The starting design is an antibody Fv that sits against a strand and adjoining loop of a DRBM domain-containing protein from Fistulina hepatica ATCC 64428. All structures and outcomes described here are computed predictions, plausible but untested by experiment.

Target sequence: MNNQHIDGSVRLNNYLQAKNRLNALNYEQYMEGPRNAPTWTVRVKIDGVVLGSASGRQIHIARDLAANQALETLIQAWGY

Starting design: VH: QVQLQQSGAEVKKPGESLKISCEASGYTFTFDFIGWVRQMPGKGLEWMGIILIGESATRYSPPFQGQVTITADRSITTAYLEWSSLKASDTAMYYCARLDNDDDDDYREPWGQGTLVTVSS VL: DIQMTQSPDSLAVSLGERATINCESSQTLLSDDSGDNWLAWYQQKPGQPPKLLISWASKRASGVPDRFSGSGSGTSFTLTISSLQAEDVAVYYCQQFYTFLYTFGQGTRLEIK

Co-folded model of the target and the binder:
């Protein structure tokens, strides 16, 4: 895709690897609701601090959204 | 056929940490929910929480939220139940189970053999 | 969460007689889109893990004798043992799996008498 596409989990991993901080990353993932209509929640932690959180019908989408939030916060704090 | 093998019995003192395991093995695995069940001496069965091993996604029953940690290692299809600081009231039998009651292809729902945890001074 | 209440707490039944155990849920376990009831029955004998008897309210698990049957829908369910055998002495639990917050009933102890 010549246009940018958002893959938050890959982008976050790449950023943290470049900063030599990948081992600070932890995902907390929850499920709730009826089993035939689940809701997934993902929280992204860096050194135990939640920097991104998202919920949705599909866990991989919630994970990417939460990771994008965390990445935006980290770039603002630590730079590119 | 799925088999669940739990780690052995434990005798601990209050304040100690503990991590017990539940290893899933068998003919075919693709996607497993593993649950942990507590049974205190002479009492009934209590759901503690469940984990989807492949995603490490969890749901705790409210009395156990923040009291224990359920984790998984998908590379060896093992679920864990962990206490950071045991109490005497944690004395119980602990079962792991694959309690997905899907009736299509798998009409058996294996339980582990149980892990007896005794916490006393 | 969904509370599960069994009745009676204990039951004494003569060999060869019918045993009936009831289970009530605080919310419906009936799925609108499939018509399925997300309820299971377990048997537990002393010193053993629980054993699945009935799934989906009425489906007998593999290897379970046909004297065991499940019935009911929505919020009210029944486990019936049509002719009690000595090996049926156990504690019986209903369990809902409608949500990811699984819950058991408090259990019903079944004895011979």
């Amino acid at each position: 895709m010549n246009n940018q596409h958002i893959d938050g989990s890959v982008r976050l991993n790449n950023y943290l690897q470049a900063k030599n901080r990948l081992n600070a990353l932890n995902y907390e993932q929850y499920m709730e609701g009826p089993r035939n209509a689940p809701t997934w929640t993902v929280r992204v932690k860096i050194d135990g601090v939640v920097l991104g959180s998202a919920s949705g019908r599909q866990i991989h989408i919630a994970r990417d959204l939460a990771a994008n939030q965390a990445l935006e916060t980290l770039i603002q704090a630590w730079g590119y | 056929q799925v088999q669940l093998q739990q780690s052995g019995a434990e005798v601990k003192k209050p304040g100690e940490s503990l991590k017990i395991s539940c290893e899933a093995s068998g003919y075919t695995f693709t996607f497993d929910f593993i649950g942990w069940v507590r049974q205190m001496p002479g009492k009934g069965l209590e759901w503690m929480g469940i984990i989807l091993i492949g995603e490490s996604a969890t749901r705790y029953s409210p009395p156990f939220q923040g009291q224990v940690t359920i984790t998984a290692d998908r590379s060896i299809t093992t679920a864990y139940l962990e206490w950071s600081s045991l109490k005497a009231s944690d004395t119980a039998m602990y079962y792991c189970a694959r309690l997905d009651n899907d009736d299509d292809d798998d009409y058996r729902e294996p339980w582990g053999q149980g892990t007896l945890v005794t916490v006393s001074s | 969460d969904i509370q599960m209440t069994q009745s009676p707490d204990s039951l004494a039944v003569s060999l060869g007689e019918r045993a009936t155990i009831n289970c009530e849920s605080s919310q419906t376990l009936l799925s609108d889109d499939s018509g399925d009831n997300w309820l299971a029955w377990y048997q537990q004998k002393p010193g053993q893990p629980p054993k699945l008897l009935i799934s989906w309210a009425s489906k007998r698990a593999s290897g379970v004798p046909d004297r065991f049957s499940g019935s009911g829908s929505g919020t009210s369910f029944t486990l019936t043992i049509s002719s009690l055998q000595a090996e049926d002495v156990a504690v019986y639990y209903c369990q809902q799996f409608y949500t990811f917050l699984y819950t058991f009933g408090q259990g019903t102890r079944l004895e011979i008498k």

HC and LC mark the binder's heavy and light chains, each numbered sequentially rather than by an antibody convention. Residues without a chain label belong to the target.

CDR-H2 lies along the target strand, where HC T58 forms backbone hydrogen bonds with Q29 and M31. HC F33, HC I50 and HC L52 gather around M31, while HC E55 and HC R59 form salt bridges with R63 and E32, respectively. The light chain holds the loop from G33 to P38, with R35 as its main partner.

## Mutant 1: HC L99F

HC L99F greatly reduces predicted binding relative to the starting design, which serves as the template until a mutant improves on it. This CDR-H3 leucine has no stable target contact, and the phenylalanine mutant cannot be placed reliably, so the contacts do not explain the loss.

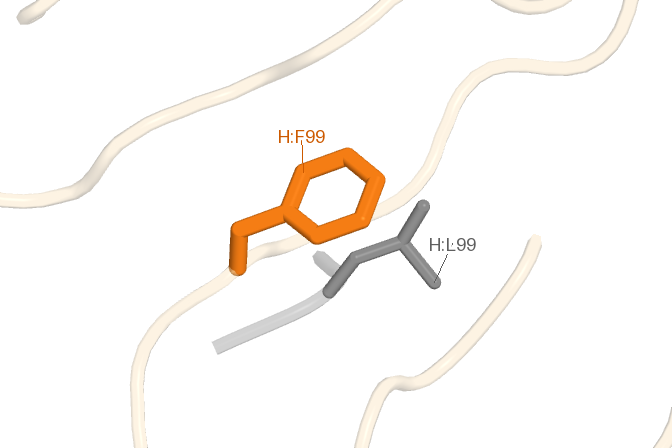
HC L99F is overlaid on the template's pose, with the old side chain gray and the new one orange; target residues, blue in the close-ups, are too distant to appear here. Throughout, dashed lines are the polar contacts of just the one model drawn; only those that persist from model to model count as bonds in the text.

## Mutant 2: HC R59S

HC R59S is expected to hurt severely. The arginine lies against M31 and E32 and pairs with the charge of E32. Serine is short and neutral, and the mutant has no dependable pose, suggesting that this template relies on the arginine's reach or charge.

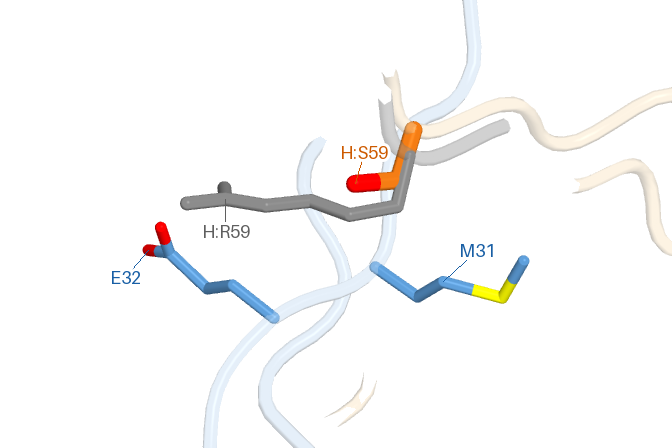
HC R59S is laid onto the template's pose beside M31 and E32.

## Mutant 3: HC F33W + HC T58W + LC F100I

With HC F33W + HC T58W + LC F100I, predicted binding is sharply reduced. In the template, HC F33 touches M31, HC T58 pairs with the strand, and LC F100 spans M31, E32, R35 and P38. No clear binding arrangement emerges afterwards. The tryptophans may crowd the strand, or isoleucine may cover the loop poorly, but these effects cannot be separated.

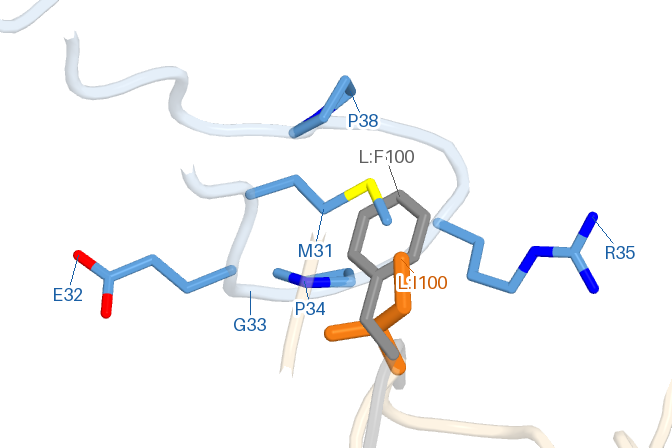
LC F100I is overlaid on the template's pose with M31, E32, G33, P34, R35 and P38.

## Mutant 4: HC E55D

HC E55D causes a large reduction in predicted binding. The glutamate bridges to R63, rests against I59 and hydrogen-bonds through its backbone to Q29. Aspartate keeps the charge but is one carbon shorter. The mutant's placement is uncertain, though a need for reach toward these helix residues would account for the result.

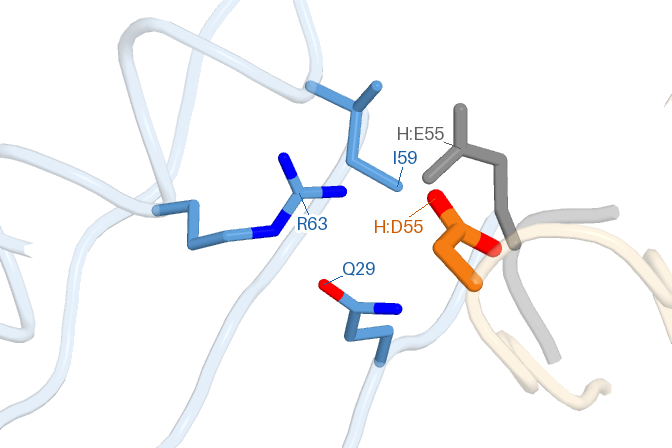
HC E55D appears on the template's pose with Q29, I59 and R63.

## Mutant 5: HC R59K

Predicted binding is reduced by HC R59K. Lysine could still attract E32, which may be why it costs less than serine, but no trustworthy pose confirms this. It lacks arginine's flat guanidinium group, and positive charge alone appears to be an incomplete substitute.

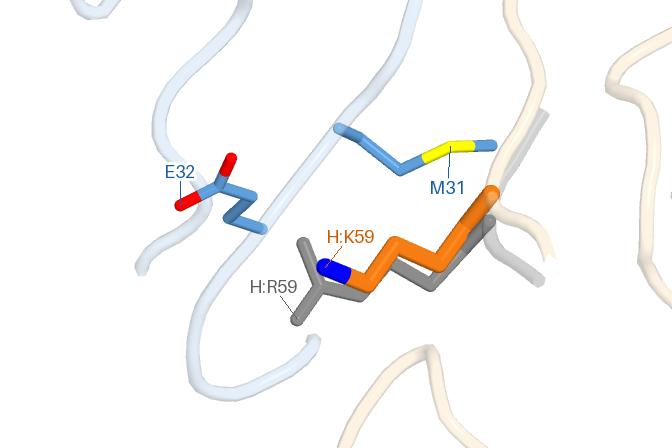
HC R59K is shown beside M31 and E32.

## Mutant 6: HC R59S + HC L99F + HC N101D + LC S31D

HC R59S + HC L99F + HC N101D + LC S31D improves predicted binding and becomes the template. HC D101 forms a salt bridge with R35, where the asparagine had no lasting contact. LC D31 turns a glancing approach to N36 into a hydrogen bond, and LC W38 now also leans on N36. HC S59 gives up the E32 salt bridge but stays against M31 and hydrogen-bonds to its backbone. HC F99 makes no consistent contact.

HC R59S and HC L99F are each strongly unfavorable alone, so their effects depend on context. A better hold on R35 and N36 plausibly compensates, although no individual replacement can take the credit.

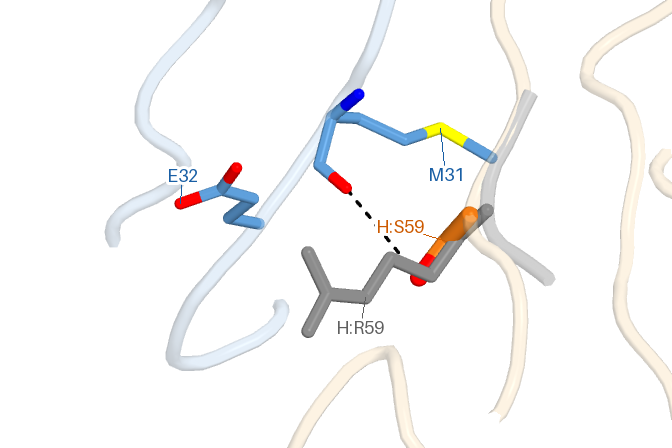
HC R59S is drawn with M31 and E32.

## Mutant 7: HC S59V

HC S59V strongly reduces predicted binding against the new template. Valine has no hydroxyl with which to reproduce serine's hydrogen bond to the M31 backbone, and its branched shape may fit poorly beside the strand. Both explanations are inferences, since the mutant's position is unresolved.

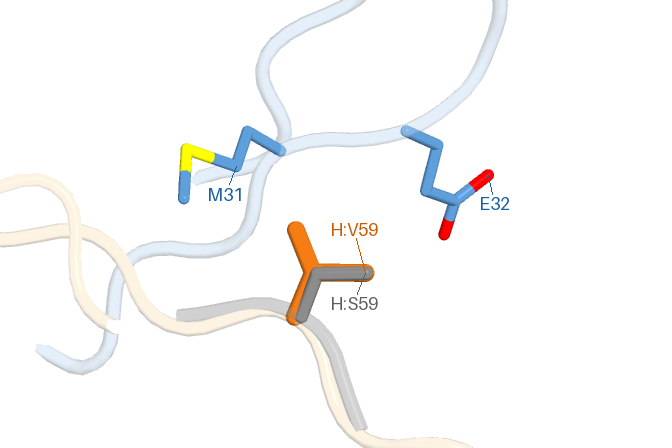
HC S59V is superimposed on the template's pose near M31 and E32.

## Mutant 8: HC T58I

HC T58I is expected to help and is carried forward. Both residues make the same backbone hydrogen bonds with Q29 and M31, so these contacts do not explain the gain. Isoleucine favors extended backbones and may support the pairing indirectly.

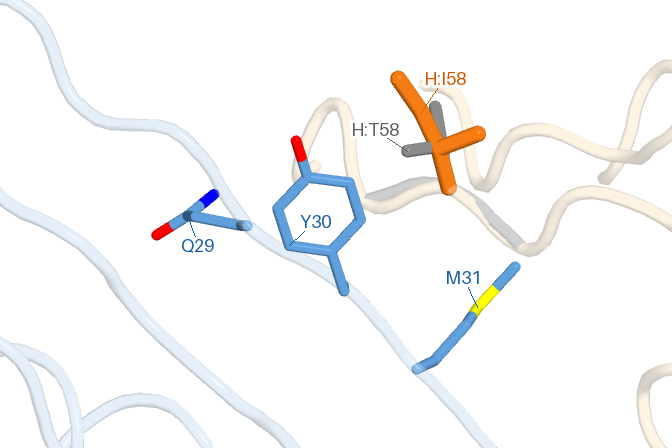
HC T58I is shown alongside Q29, Y30 and M31.

## Mutant 9: HC E55I

Predicted binding is much reduced with HC E55I. Isoleucine might suit the nonpolar target residue I59, but it cannot replace glutamate's salt bridge to R63, and no convincing complex is obtained. Together with the aspartate mutant, this suggests that the position needs both length and negative charge.

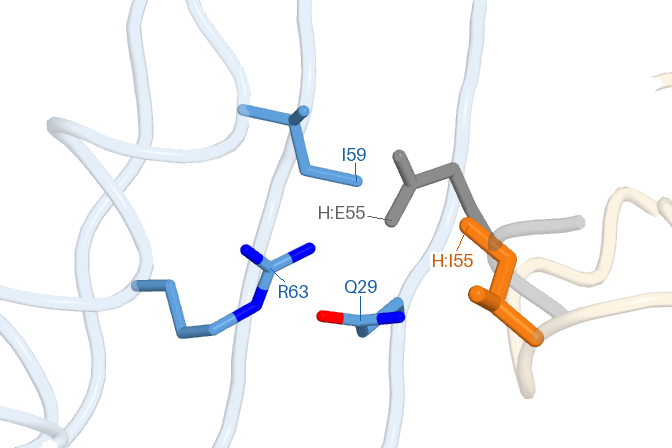
HC E55I is laid onto the template's pose with Q29, I59 and R63.

## Mutant 10: HC F33S + HC I51V + HC S59Q + LC T99K

HC F33S + HC I51V + HC S59Q + LC T99K is expected to hurt considerably. M31 loses its contacts with HC positions 33 and 50, as well as a marginal one with HC position 51, and the salt bridge between HC E55 and R63 disappears. HC Q59 reaches E32 in addition to M31, while LC K99 meets G33 as threonine did. New contacts from HC E55 to W40 and LC Y98 to P34 apparently cannot offset the losses.

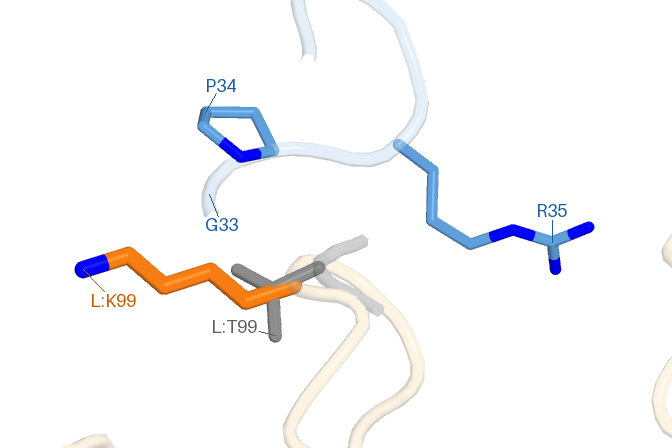
LC T99K is shown with G33, P34 and R35.

## Mutant 11: HC F29S + HC F31K + LC F97Y

Predicted binding is improved by HC F29S + HC F31K + LC F97Y, and all three replacements enter the template. Neither CDR-H1 position contacts the target consistently before or after, and LC position 97 only grazes R35 with either ring. All three side chains become more polar, but the contacts leave the improvement unexplained.

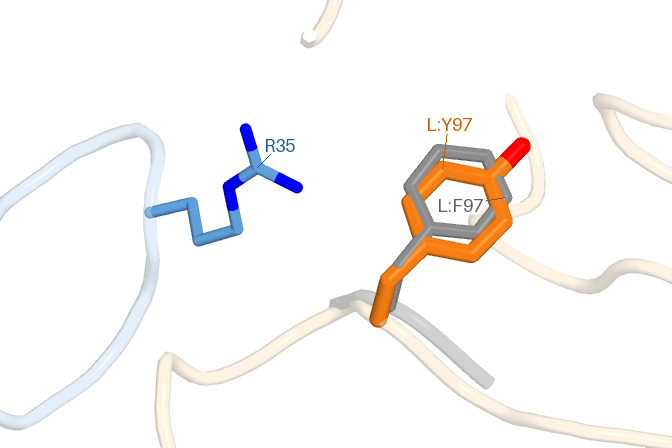
LC F97Y is drawn near R35.

## Mutant 12: HC I51D + HC S56T + LC F100L

HC I51D + HC S56T + LC F100L greatly reduces predicted binding. HC I51 and HC S56 only brush M31 and Q29, respectively, whereas LC F100 covers the junction of strand and loop. The mutant has no well-defined placement. Losing the aromatic ring could be responsible, as could putting a charge at HC position 51, which usually faces into the antibody fold.

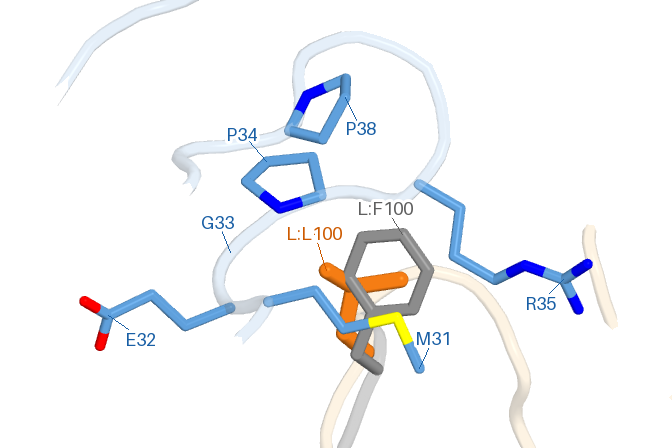
LC F100L is overlaid on the template's pose among M31, E32, G33, P34, R35 and P38.

## Mutant 13: HC I51P + HC L52F + HC A57H + HC D101W

A steep reduction in predicted binding follows HC I51P + HC L52F + HC A57H + HC D101W. HC L52 and HC A57 fit against M31 and W40 in the template, where rings may be too bulky. Proline may distort CDR-H2, and tryptophan cannot keep the salt bridge from HC D101 to R35. Without a credible pose or separate tests, the cause remains open.

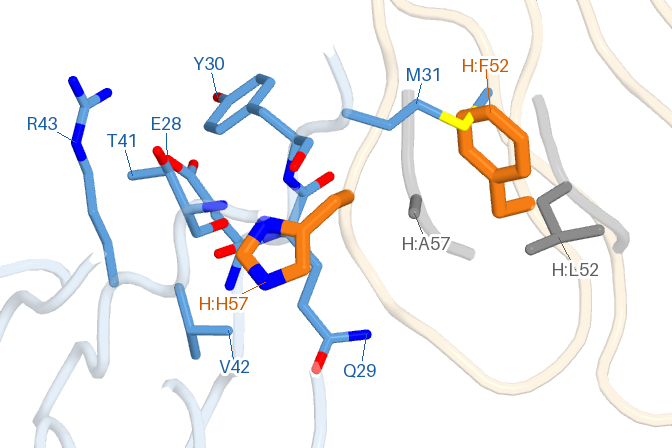
HC A57H and HC L52F appear on the template's pose with E28, Q29, Y30, M31, T41, V42 and R43.

## Mutant 14: HC I50V + HC D100Q + LC D31I

HC I50V + HC D100Q + LC D31I is expected to hurt badly. The replacements shorten a side chain touching M31, remove a negative charge at the fringe of R35, and eliminate a group that hydrogen-bonds to N36. Any of these could contribute, and the mutant's own contacts cannot be assigned reliably.

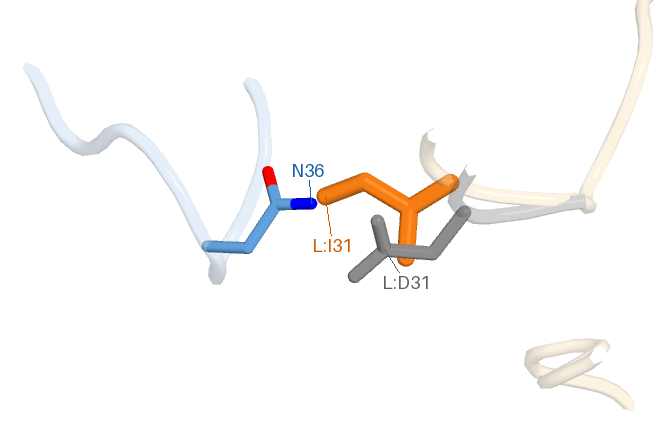
LC D31I is superimposed on the template's pose next to N36.

## Mutant 15: HC F33V + HC I51R + LC Y102P

With HC F33V + HC I51R + LC Y102P, predicted binding is heavily reduced. The template sets HC F33 against M31, with HC I51 at its edge, while LC Y102 both flanks and hydrogen-bonds to R35. The model settles on no arrangement for the mutant. Removing the rings may loosen both sites, and arginine or proline could also disturb the binder's loops.

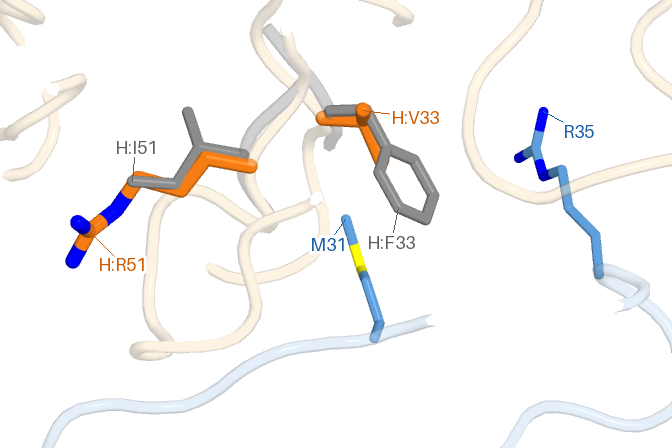
HC F33V and HC I51R are laid onto the template's pose with M31 and R35.

## Mutant 16: LC Y102H

LC Y102H leaves predicted binding essentially unchanged, and the template keeps tyrosine. Histidine preserves the hydrogen bond to R35 but loses the larger ring's packing, while the backbone of HC F99 gains a hydrogen bond to R35. These changes may roughly cancel.

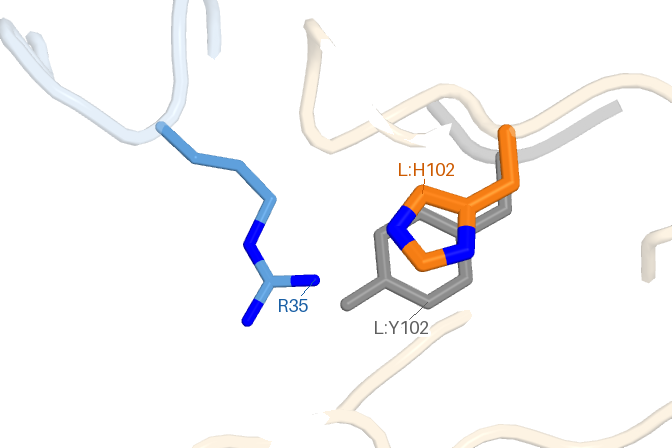
LC Y102H is shown beside R35.

## Mutant 17: HC E55D + HC A57Y + LC Y102K

HC E55D + HC A57Y + LC Y102K sharply reduces predicted binding. The shorter acid facing R63 is already unfavorable alone in the starting design. Tyrosine may also overfill alanine's place against Q29, M31 and W40, and lysine may repel R35. The mutant's geometry is too uncertain to distinguish these possibilities.

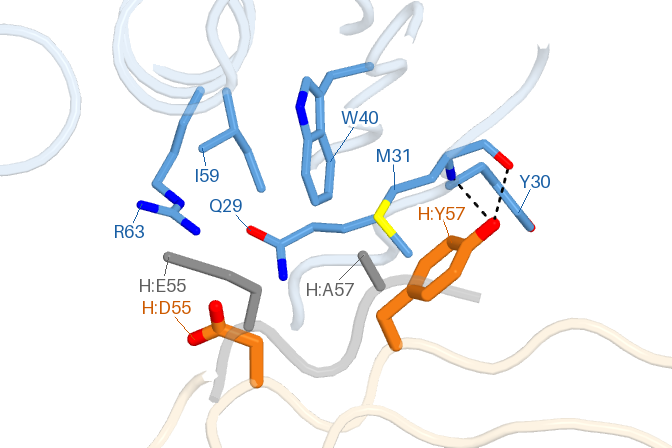
HC A57Y and HC E55D are drawn with Q29, Y30, M31, W40, I59 and R63.

## Mutant 18: HC F33S

HC F33S is expected to hurt and is not retained. Serine fails to maintain phenylalanine's contact with M31, and HC I50 loses its own contact there too. The same losses occur in mutant 10, and their appearance with this replacement alone suggests that the ring helps organize the nonpolar cluster around M31.

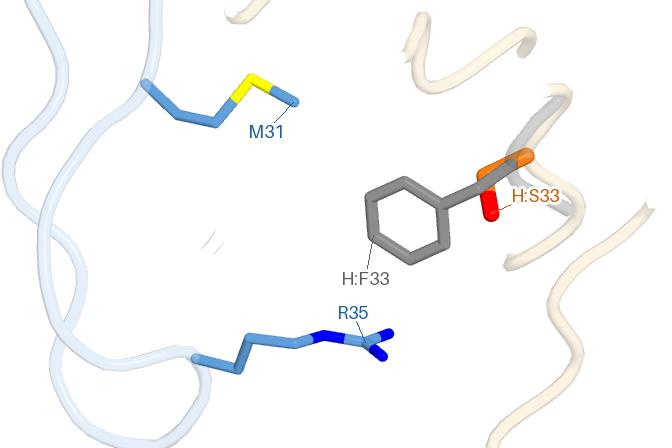
HC F33S is shown with M31 and R35.

## The resulting design and the target's preferences

The best design overall is mutant 11, whose predicted binding is greatly improved over the start. It carries HC F29S + HC F31K + HC T58I + HC R59S + HC L99F + HC N101D + LC S31D + LC F97Y. Its interface is modelled with confidence and also includes a contact between framework residue HC Y60 and target Y30.

Final design: VH: QVQLQQSGAEVKKPGESLKISCEASGYTSTKDFIGWVRQMPGKGLEWMGIILIGESAISYSPPFQGQVTITADRSITTAYLEWSSLKASDTAMYYCARFDDDDDDDYREPWGQGTLVTVSS VL: DIQMTQSPDSLAVSLGERATINCESSQTLLDDDSGDNWLAWYQQKPGQPPKLLISWASKRASGVPDRFSGSGSGTSFTLTISSLQAEDVAVYYCQQYYTFLYTFGQGTRLEIK

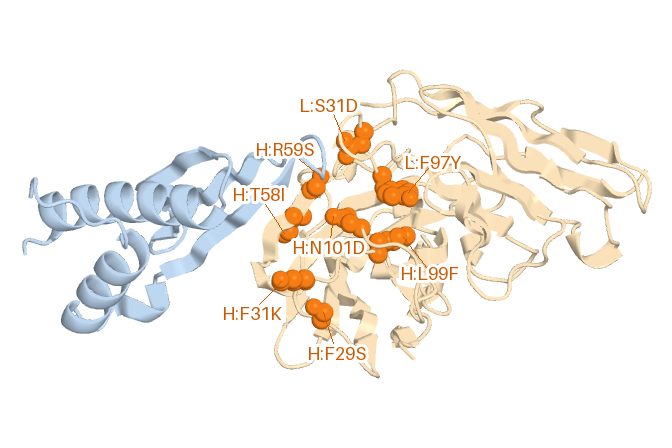
The whole final complex shows the target in pale blue, the binder in pale orange and the side chains that differ from the start as orange spheres.

Along the target strand, the predictions favor a nonpolar cluster around M31, built from HC F33, HC I50, HC L52 and LC F100, with a small residue at HC position 57. HC position 58 pairs through its backbone and does better as isoleucine than threonine. HC position 55 favors glutamate, apparently for the reach and charge needed to meet R63. HC position 59 depends on context: arginine is preferred in the starting design, while serine is accommodated in a combination that adds contacts to the target loop.

At that loop, the predictions favor aromatic and polar partners for R35 and N36. These include LC W38, the backbone of LC Y98, the jointly introduced HC D101 and LC D31, and a hydrogen-bonding ring, tyrosine or histidine, at LC position 102. The clearest changes to avoid are shortening or neutralizing HC E55, reducing HC F33 to serine, placing valine at HC position 59, and introducing HC R59S or HC L99F alone. Bulky residues at HC position 57, charge or proline at HC position 51, and loss of the LC F100 ring also look unfavorable, although that evidence comes only from combined replacements.